# Editing a minibinder against a RimJ/RimL family N-acetyltransferase

Our target was a protein N-acetyltransferase of the RimJ/RimL family, from Bacillota.

Target sequence: MDIRYRKVKKEDGYEWYTLLDSVWRVAYSEIFPKELFDARDYAREDRARGFTEEKFLGERKIAYVAECEEKIVGLMFGSLDSDYEYFKNDFADLVALYVYPEYQGMGIGTALRDIFVDWAKGKNSKQMVIGVLKDNTKARKVYESWGGKLSEYEHEFVQMNVGYPEVFYTFEI

Starting binder: SAPEEVVKIARKIVRSKDEEEIEKLAKELLKKVVESGINPLFVAAILLLLILGETGDSEEDMKP

Co-folded model of the target and the binder:
């Protein structure tokens, strides 16, 4: 099985959000209300239309997809300008990393992470951060297995007026 | 269906630059919500997602 990794193109928007929304529903079904997932499905084409290379690529932003037989099966987005003030200017932020469940355990997530890390090193970043819902125990175990150090900083992630605890793992790179 | 009709009205609201048109559409949307019994959380989520798509806040949609 041959997996190819490449930068995003404008034409990827629908597949990008299809993957994102699909994994979100699986990962967060017991955390977020069903109506959020339904709304994301109904708005997918509108969101895909707003997908542009300018928004996802640049001197301080990176976005890659993993392809298997011309199908997008994994995605990664990262930024040197974290939205979290605590990490701003000091940490490269791995904002999104998602792989379809049936393609997990094949090293795709690790490969996408490594692409982000190599890019961030090329930008002279010394540290990386990834945020995760406190209750997402599966993802937290993955980040810990990568050698992530749990930060003392916590954030309240607000979704549809409900707050959820978010924690962060840092890595020296 | 009621979700599809809600989304159509929401699209018009988000794409309009005319305040009087927006007000009229918002009243139409509210009427549709009341008549159909659709969950207001769905409506709020649709409007937010459509606005984010128009403004291009790429990180908000992908977090946490």

None of these binders was made or tested, so every structure and binding effect is a computed prediction.

## 1. K63R

Binding after K63R was predicted to be about the same. The binder's Lys63, near its C terminus, lay against the target's Val95 and formed a salt bridge with Asp83. Arginine kept both and reached target Asp93 and Tyr84, while the binder's Ser58 lost its packing against target Phe56. The new contacts brought no clear benefit, so the starting design remained our baseline.

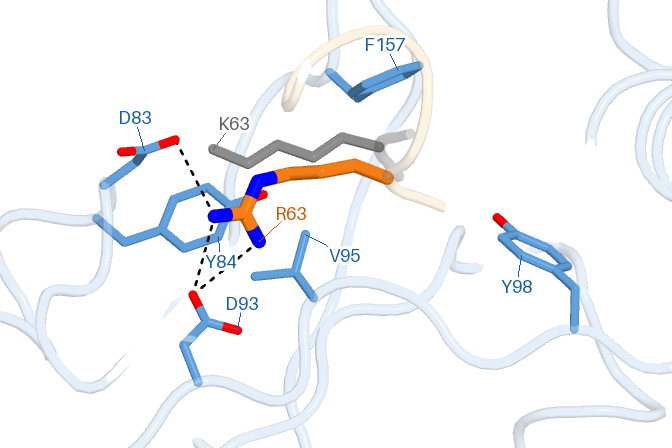
K63R among target Asp83, Tyr84, Asp93 and Val95, with the old side chain in gray, the new one in orange and target residues in blue. Dashes in these pictures mark polar contacts in a single prediction; the discussion ignores those that don't recur across predictions.

## 2. L41I

With L41I, affinity was expected to stay put. In the binder's third helix, Leu41 touched the target's Glu35 and Met160. Isoleucine, which branches closer to the backbone, kept Glu35 and traded Met160 for Pro33. That looked like an even exchange of nonpolar contacts, and leucine stayed.

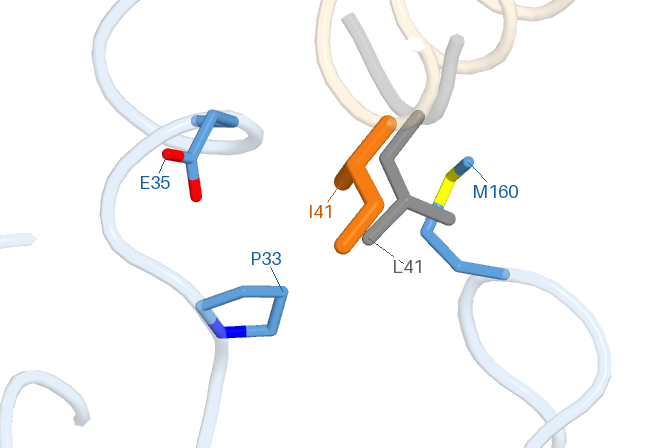
L41I beside target Pro33, Glu35 and Met160.

## 3. N39H

The takeaway for N39H was that predicted binding held steady. Asn39, in a binder loop, made a hydrogen bond to the target's Glu35. Histidine stayed against that glutamate without the bond, which suggested that this particular bond was dispensable. The baseline was unchanged.

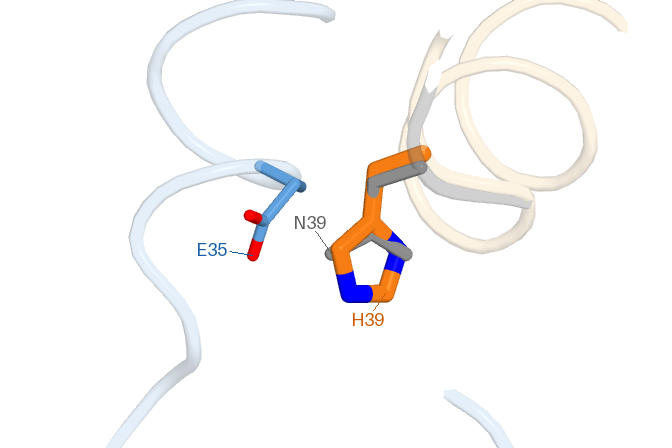
N39H next to target Glu35.

## 4. G53V

G53V was worth a look, because it improved modelled binding. Gly53, in the binder's third helix, had only grazed the target's Gly50. Valine rested against Asp46 and Arg47 on a target helix.

Why would a greasy side chain suit charged neighbors? Their side chains contain carbon atoms too, and valine probably covered surface that glycine could not reach. The binder's Pro64 lost contact with target Tyr28, but this mutant still became the baseline.

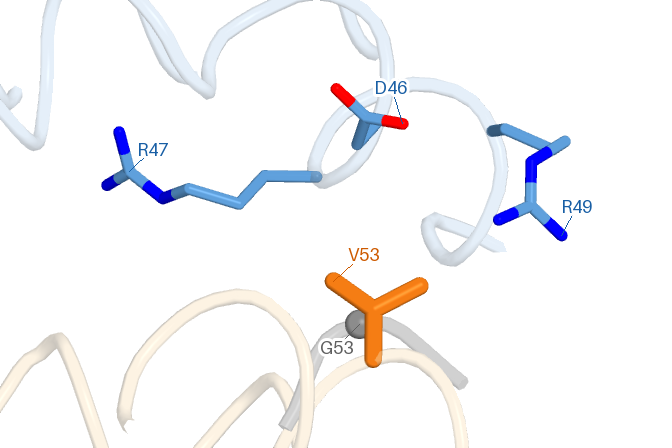
G53V with target Asp46, Arg47 and Arg49.

## 5. S58V+K63R

Against the baseline, S58V+K63R was predicted to make a better binder. In the binder's fourth helix, Ser58 had only skimmed the target, whereas valine settled against target Lys55 and Phe56. The binder's Arg63 kept the salt bridge to target Asp83, added one to Asp93 and hydrogen-bonded to Tyr84, as its broad guanidinium group allows.

K63R alone had made little difference earlier, which hinted that the nonpolar packing at position 58 mattered. But S58V was never tried alone and the background had changed, so the credit belonged to the pair. Both edits were carried forward.

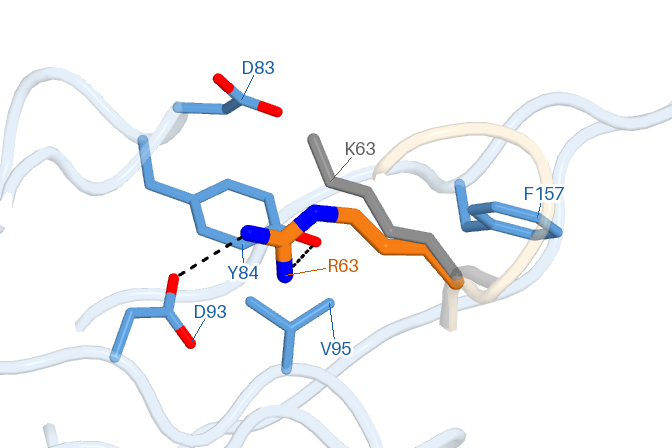
The K63R edit of this pair, with target Asp83, Tyr84, Asp93 and Val95.

## 6. M62L

Computed binding after M62L was much the same. Met62, in the binder's fourth helix, sat in a hydrophobic pocket formed by the target's Trp16, Phe56, Phe77 and Ala96. Leucine used the same pocket, touching target Leu20 in place of Phe56. Either nonpolar side chain apparently suited the site, and the baseline kept methionine.

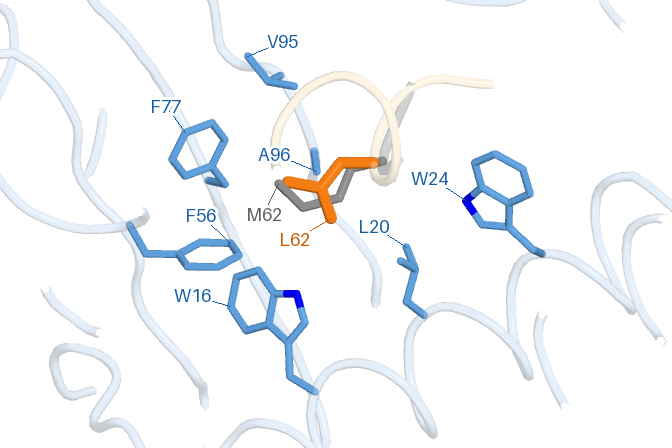
M62L among target Trp16, Leu20, Phe56, Phe77 and Ala96.

## 7. L41I

When L41I came up on the updated baseline, affinity was expected to stay where it was. By now the binder's Leu41 touched the target's Pro33 and Glu35, and isoleucine met the same partners. With size and chemistry so closely matched, there seemed little to choose between them, and the edit was not kept.

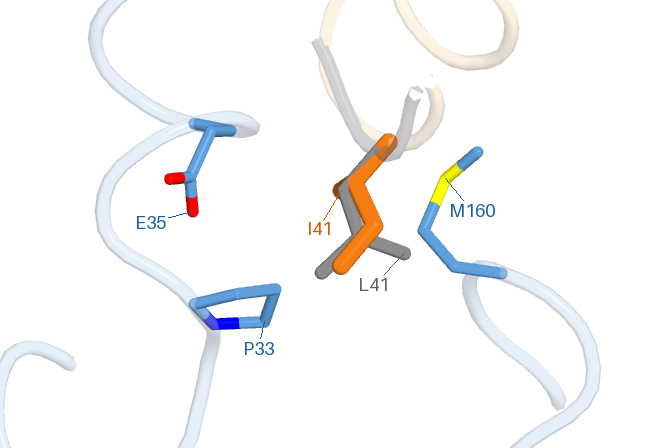
L41I with target Pro33, Glu35 and Met160.

## 8. G56A+R63N

For G56A+R63N, the takeaway was that predicted binding deteriorated sharply. At binder loop position 56, alanine only brushed the target's Lys55, as glycine had. At position 63, asparagine gave up the salt bridges to target Asp83 and Asp93 and the hydrogen bond to Tyr84. It bonded instead to the target backbone at Leu94, Leu97 and Gly131.

Removing a long, positive side chain from an acidic patch was a plausible cause, although neither edit was tried alone. New hydrogen bonds did not rescue this mutant, and it was dropped.

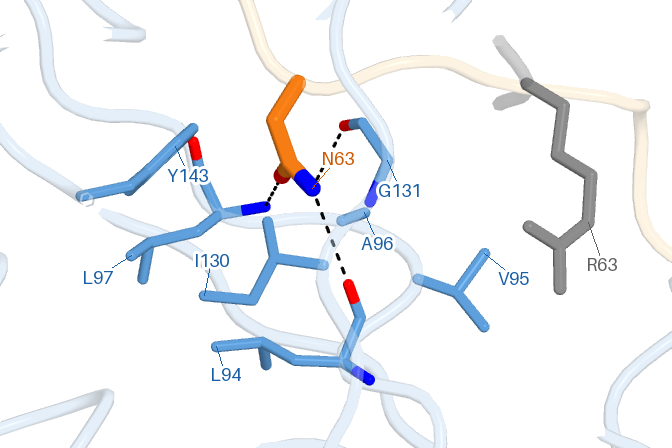
R63N near target Leu94, Ala96, Leu97, Ile130 and Gly131, with the old binder laid onto the new pose.

## 9. N39H

N39H merited another look, because on this baseline too it hardly moved predicted binding. Histidine again touched the target's Glu35 without asparagine's hydrogen bond. Seeing that in two backgrounds strengthened the inference that the bond added little. The binder kept Asn39.

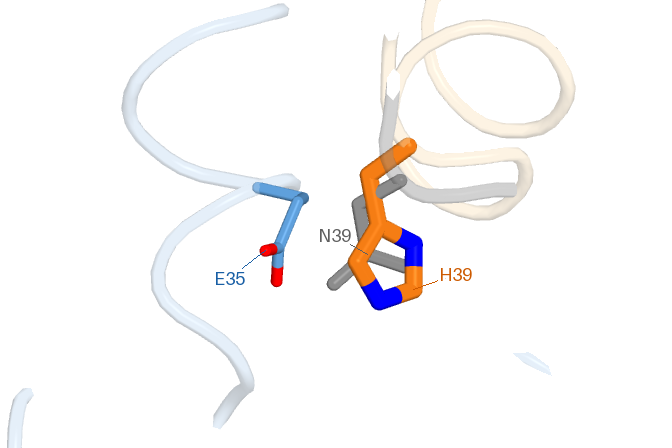
N39H beside target Glu35.

## 10. A45T

Relative to the baseline, A45T was predicted to leave binding essentially unchanged. Ala45, in the binder's third helix, nestled against the target's Leu36 and Met160. Threonine kept Leu36 and met target Ala39 instead of Met160, while the binder's Pro64 lost target Phe157. There seemed to be room for a slightly larger residue but no reward for it, so alanine stayed.

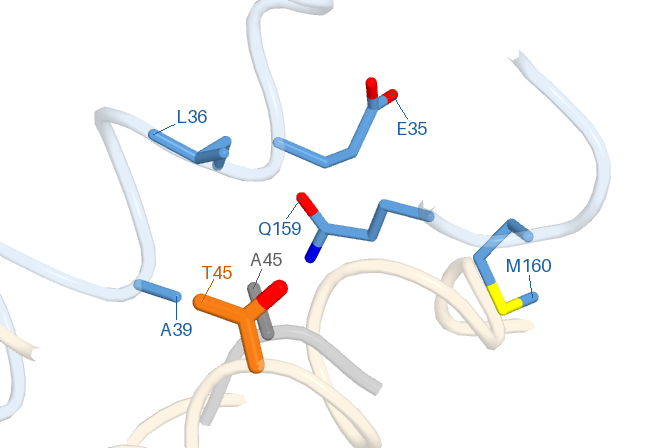
A45T near target Leu36, Ala39 and Met160.

## 11. E4K+L41I

Binding after E4K+L41I was modelled as about the same. In the binder's first helix, position 4 leaned on the target's Tyr42 as either glutamate or lysine, so that contact probably cared little about charge. The binder's Ile41 kept target Pro33 and Glu35 and added Met160, to no evident advantage. Neither edit was retained.

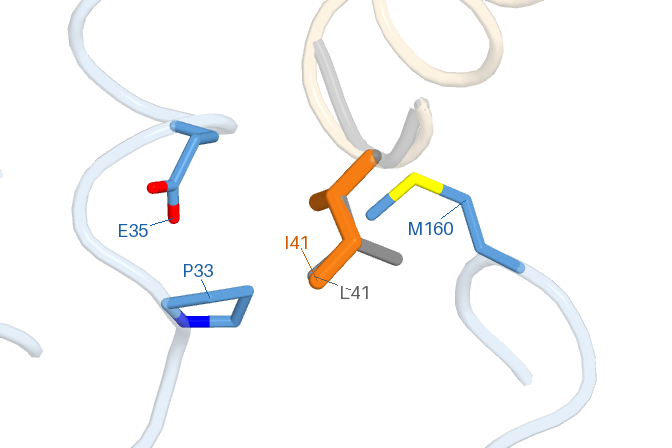
The L41I edit of this pair, with target Pro33, Glu35 and Met160.

## 12. E54K

With E54K, the expectation was that affinity would stay put. Position 54, in the binder's third helix, made no lasting contact with the target as glutamate or as lysine. The reversed charge presumably had no close partner to attract or repel, and the baseline stood.

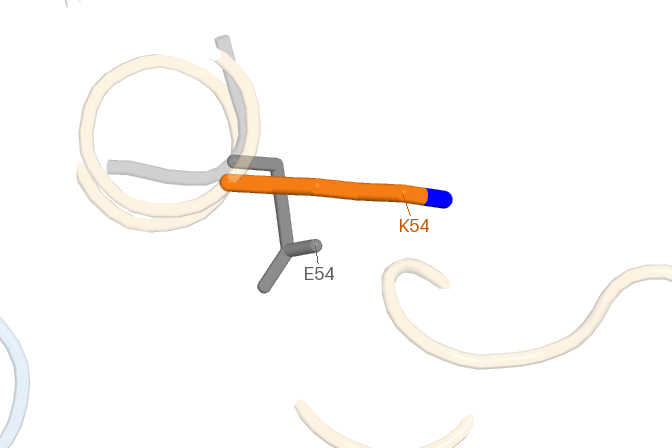
E54K, with no target residue close enough to be drawn.

## 13. I46A+E59K

The message from I46A+E59K was that computed binding held steady. Shortening Ile46 in the binder's third helix left only a glancing contact with the target's Ala39. In the fourth helix, binder Glu59 had sat near the like-charged target Asp83. Lysine turned that into a salt bridge, stayed against target Phe77, and hydrogen-bonded to Ser79 and the backbone of Asp81.

Better charge pairing may have offset lost packing, or both edits may have mattered little. Without the single mutants we could not tell, and neither went forward.

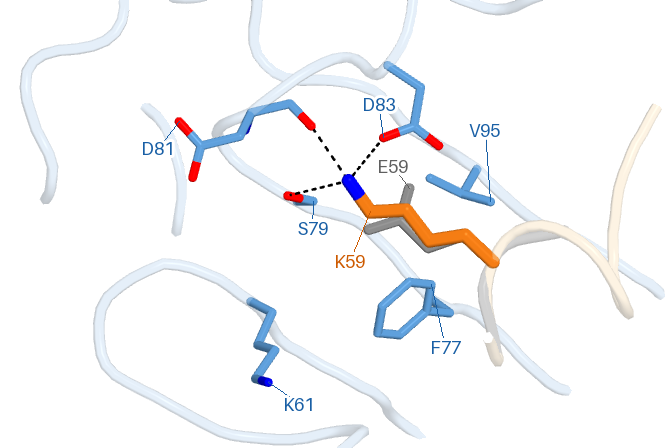
E59K among target Phe77, Ser79, Asp81 and Asp83.

## 14. V58L

V58L deserved a look, because it impaired predicted binding. The binder's Val58 had rested on the target's Lys55 and Phe56, but leucine lay against Arg47 and Gly50 instead. Nearby, binder Asp61 lost its salt bridge to target Arg40, although other polar contacts appeared. The longer side chain apparently fitted valine's niche poorly and disturbed its neighbors. Valine stayed.

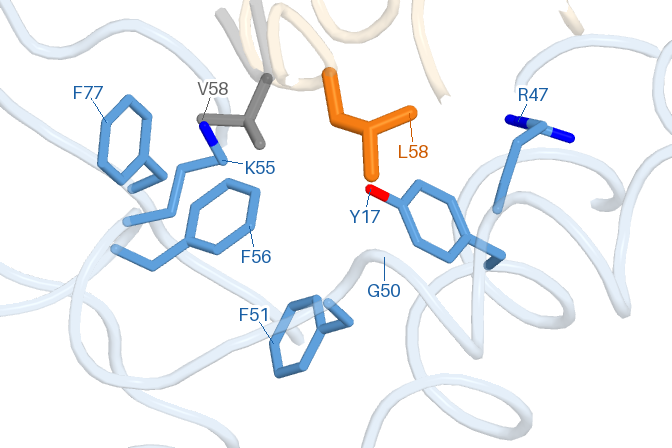
V58L with target Arg47, Gly50, Lys55 and Phe56.

## 15. R11V+F42L

Against the baseline, R11V+F42L was predicted to give a poorer binder. In the binder's first helix, Val11 still touched the target's Asp46 but could not replace arginine's salt bridge, and binder Arg15 lost its own bridge to that aspartate. In the third helix, binder Leu42 kept target Asp38, Ala39 and Tyr42 but missed Glu35, which the larger phenylalanine had reached. Lost charge pairing, reduced packing or both could have been responsible. The baseline kept its original residues at both positions.

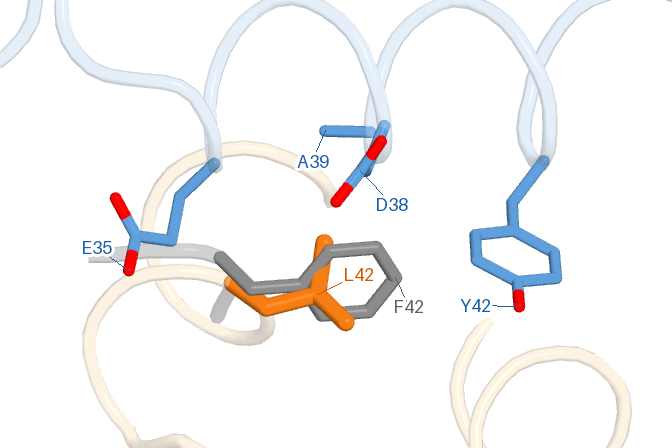
F42L beside target Glu35, Asp38, Ala39 and Tyr42.

## 16. M62R

Binding after M62R was predicted to be far weaker. Arginine abandoned methionine's hydrophobic pocket for the target's Asp83, Tyr84, Asp93 and Val95, the patch that binder Arg63 occupied in the baseline. The binder shifted on the target, with its Ala45 losing target Leu36 and its Glu59 losing target Phe77.

Since leucine had been tolerated here, the likely trouble was placing a charge at a nonpolar site. New salt bridges did not compensate, and the edit was discarded.

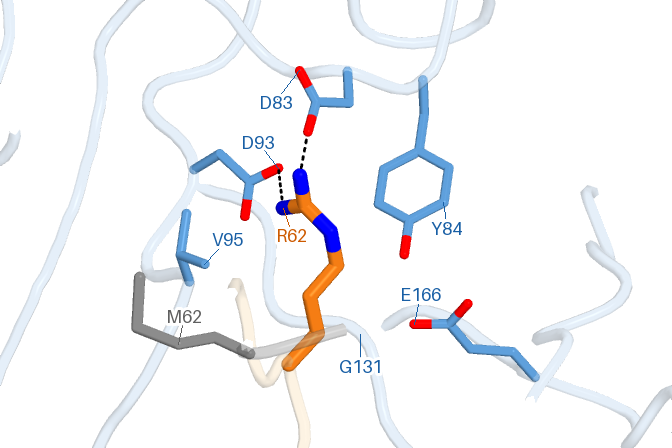
M62R near target Asp83, Tyr84, Asp93 and Val95, with the old binder laid onto the new pose.

## What the predictions favored

The best design overall was mutant 5, carrying G53V+S58V+K63R. It was predicted to bind far better than the start, and its interface was modelled with confidence.

Final binder: SAPEEVVKIARKIVRSKDEEEIEKLAKELLKKVVESGINPLFVAAILLLLILVETGDVEEDMRP

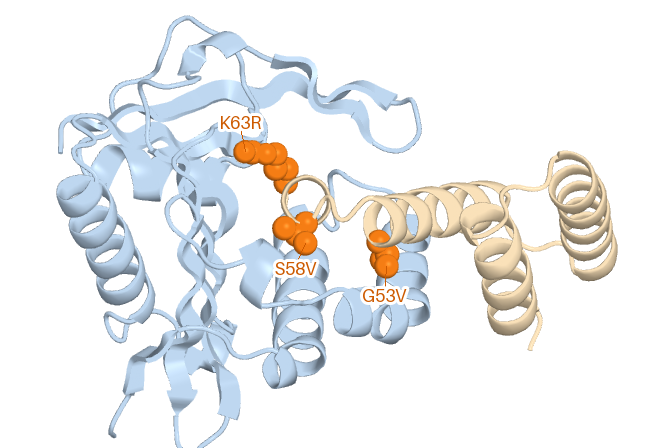
The whole final complex, with the target in pale blue, the binder in pale orange and the side chains changed by G53V+S58V+K63R as orange spheres.

So what did this target want? Along its helical face, the predictions favored nonpolar packing from the binder's third helix, through Phe42, Ala45, Leu49 and a valine rather than glycine at 53, the only edit to help on its own. They also favored keeping binder Arg11 and Phe42 together, with Arg11 and Arg15 pairing with target Asp46.

Toward the binder's C terminus, they favored a compact valine at 58, methionine or leucine in the hydrophobic pocket at 62, and a long, positive side chain at 63 for the acidic patch of target Asp83 and Asp93. The binder's Pro64, never edited, sat among aromatic target residues including Trp24, Tyr28 and Phe157. Binder positions 4, 39, 41, 45 and 54 tolerated the edits tried, without gain.

The predictions argued against leucine at 58, arginine at 62, and the pairs G56A+R63N and R11V+F42L. Above all, they favored nonpolar side chains sized to their sites, and new polar contacts that did not come at the expense of that packing.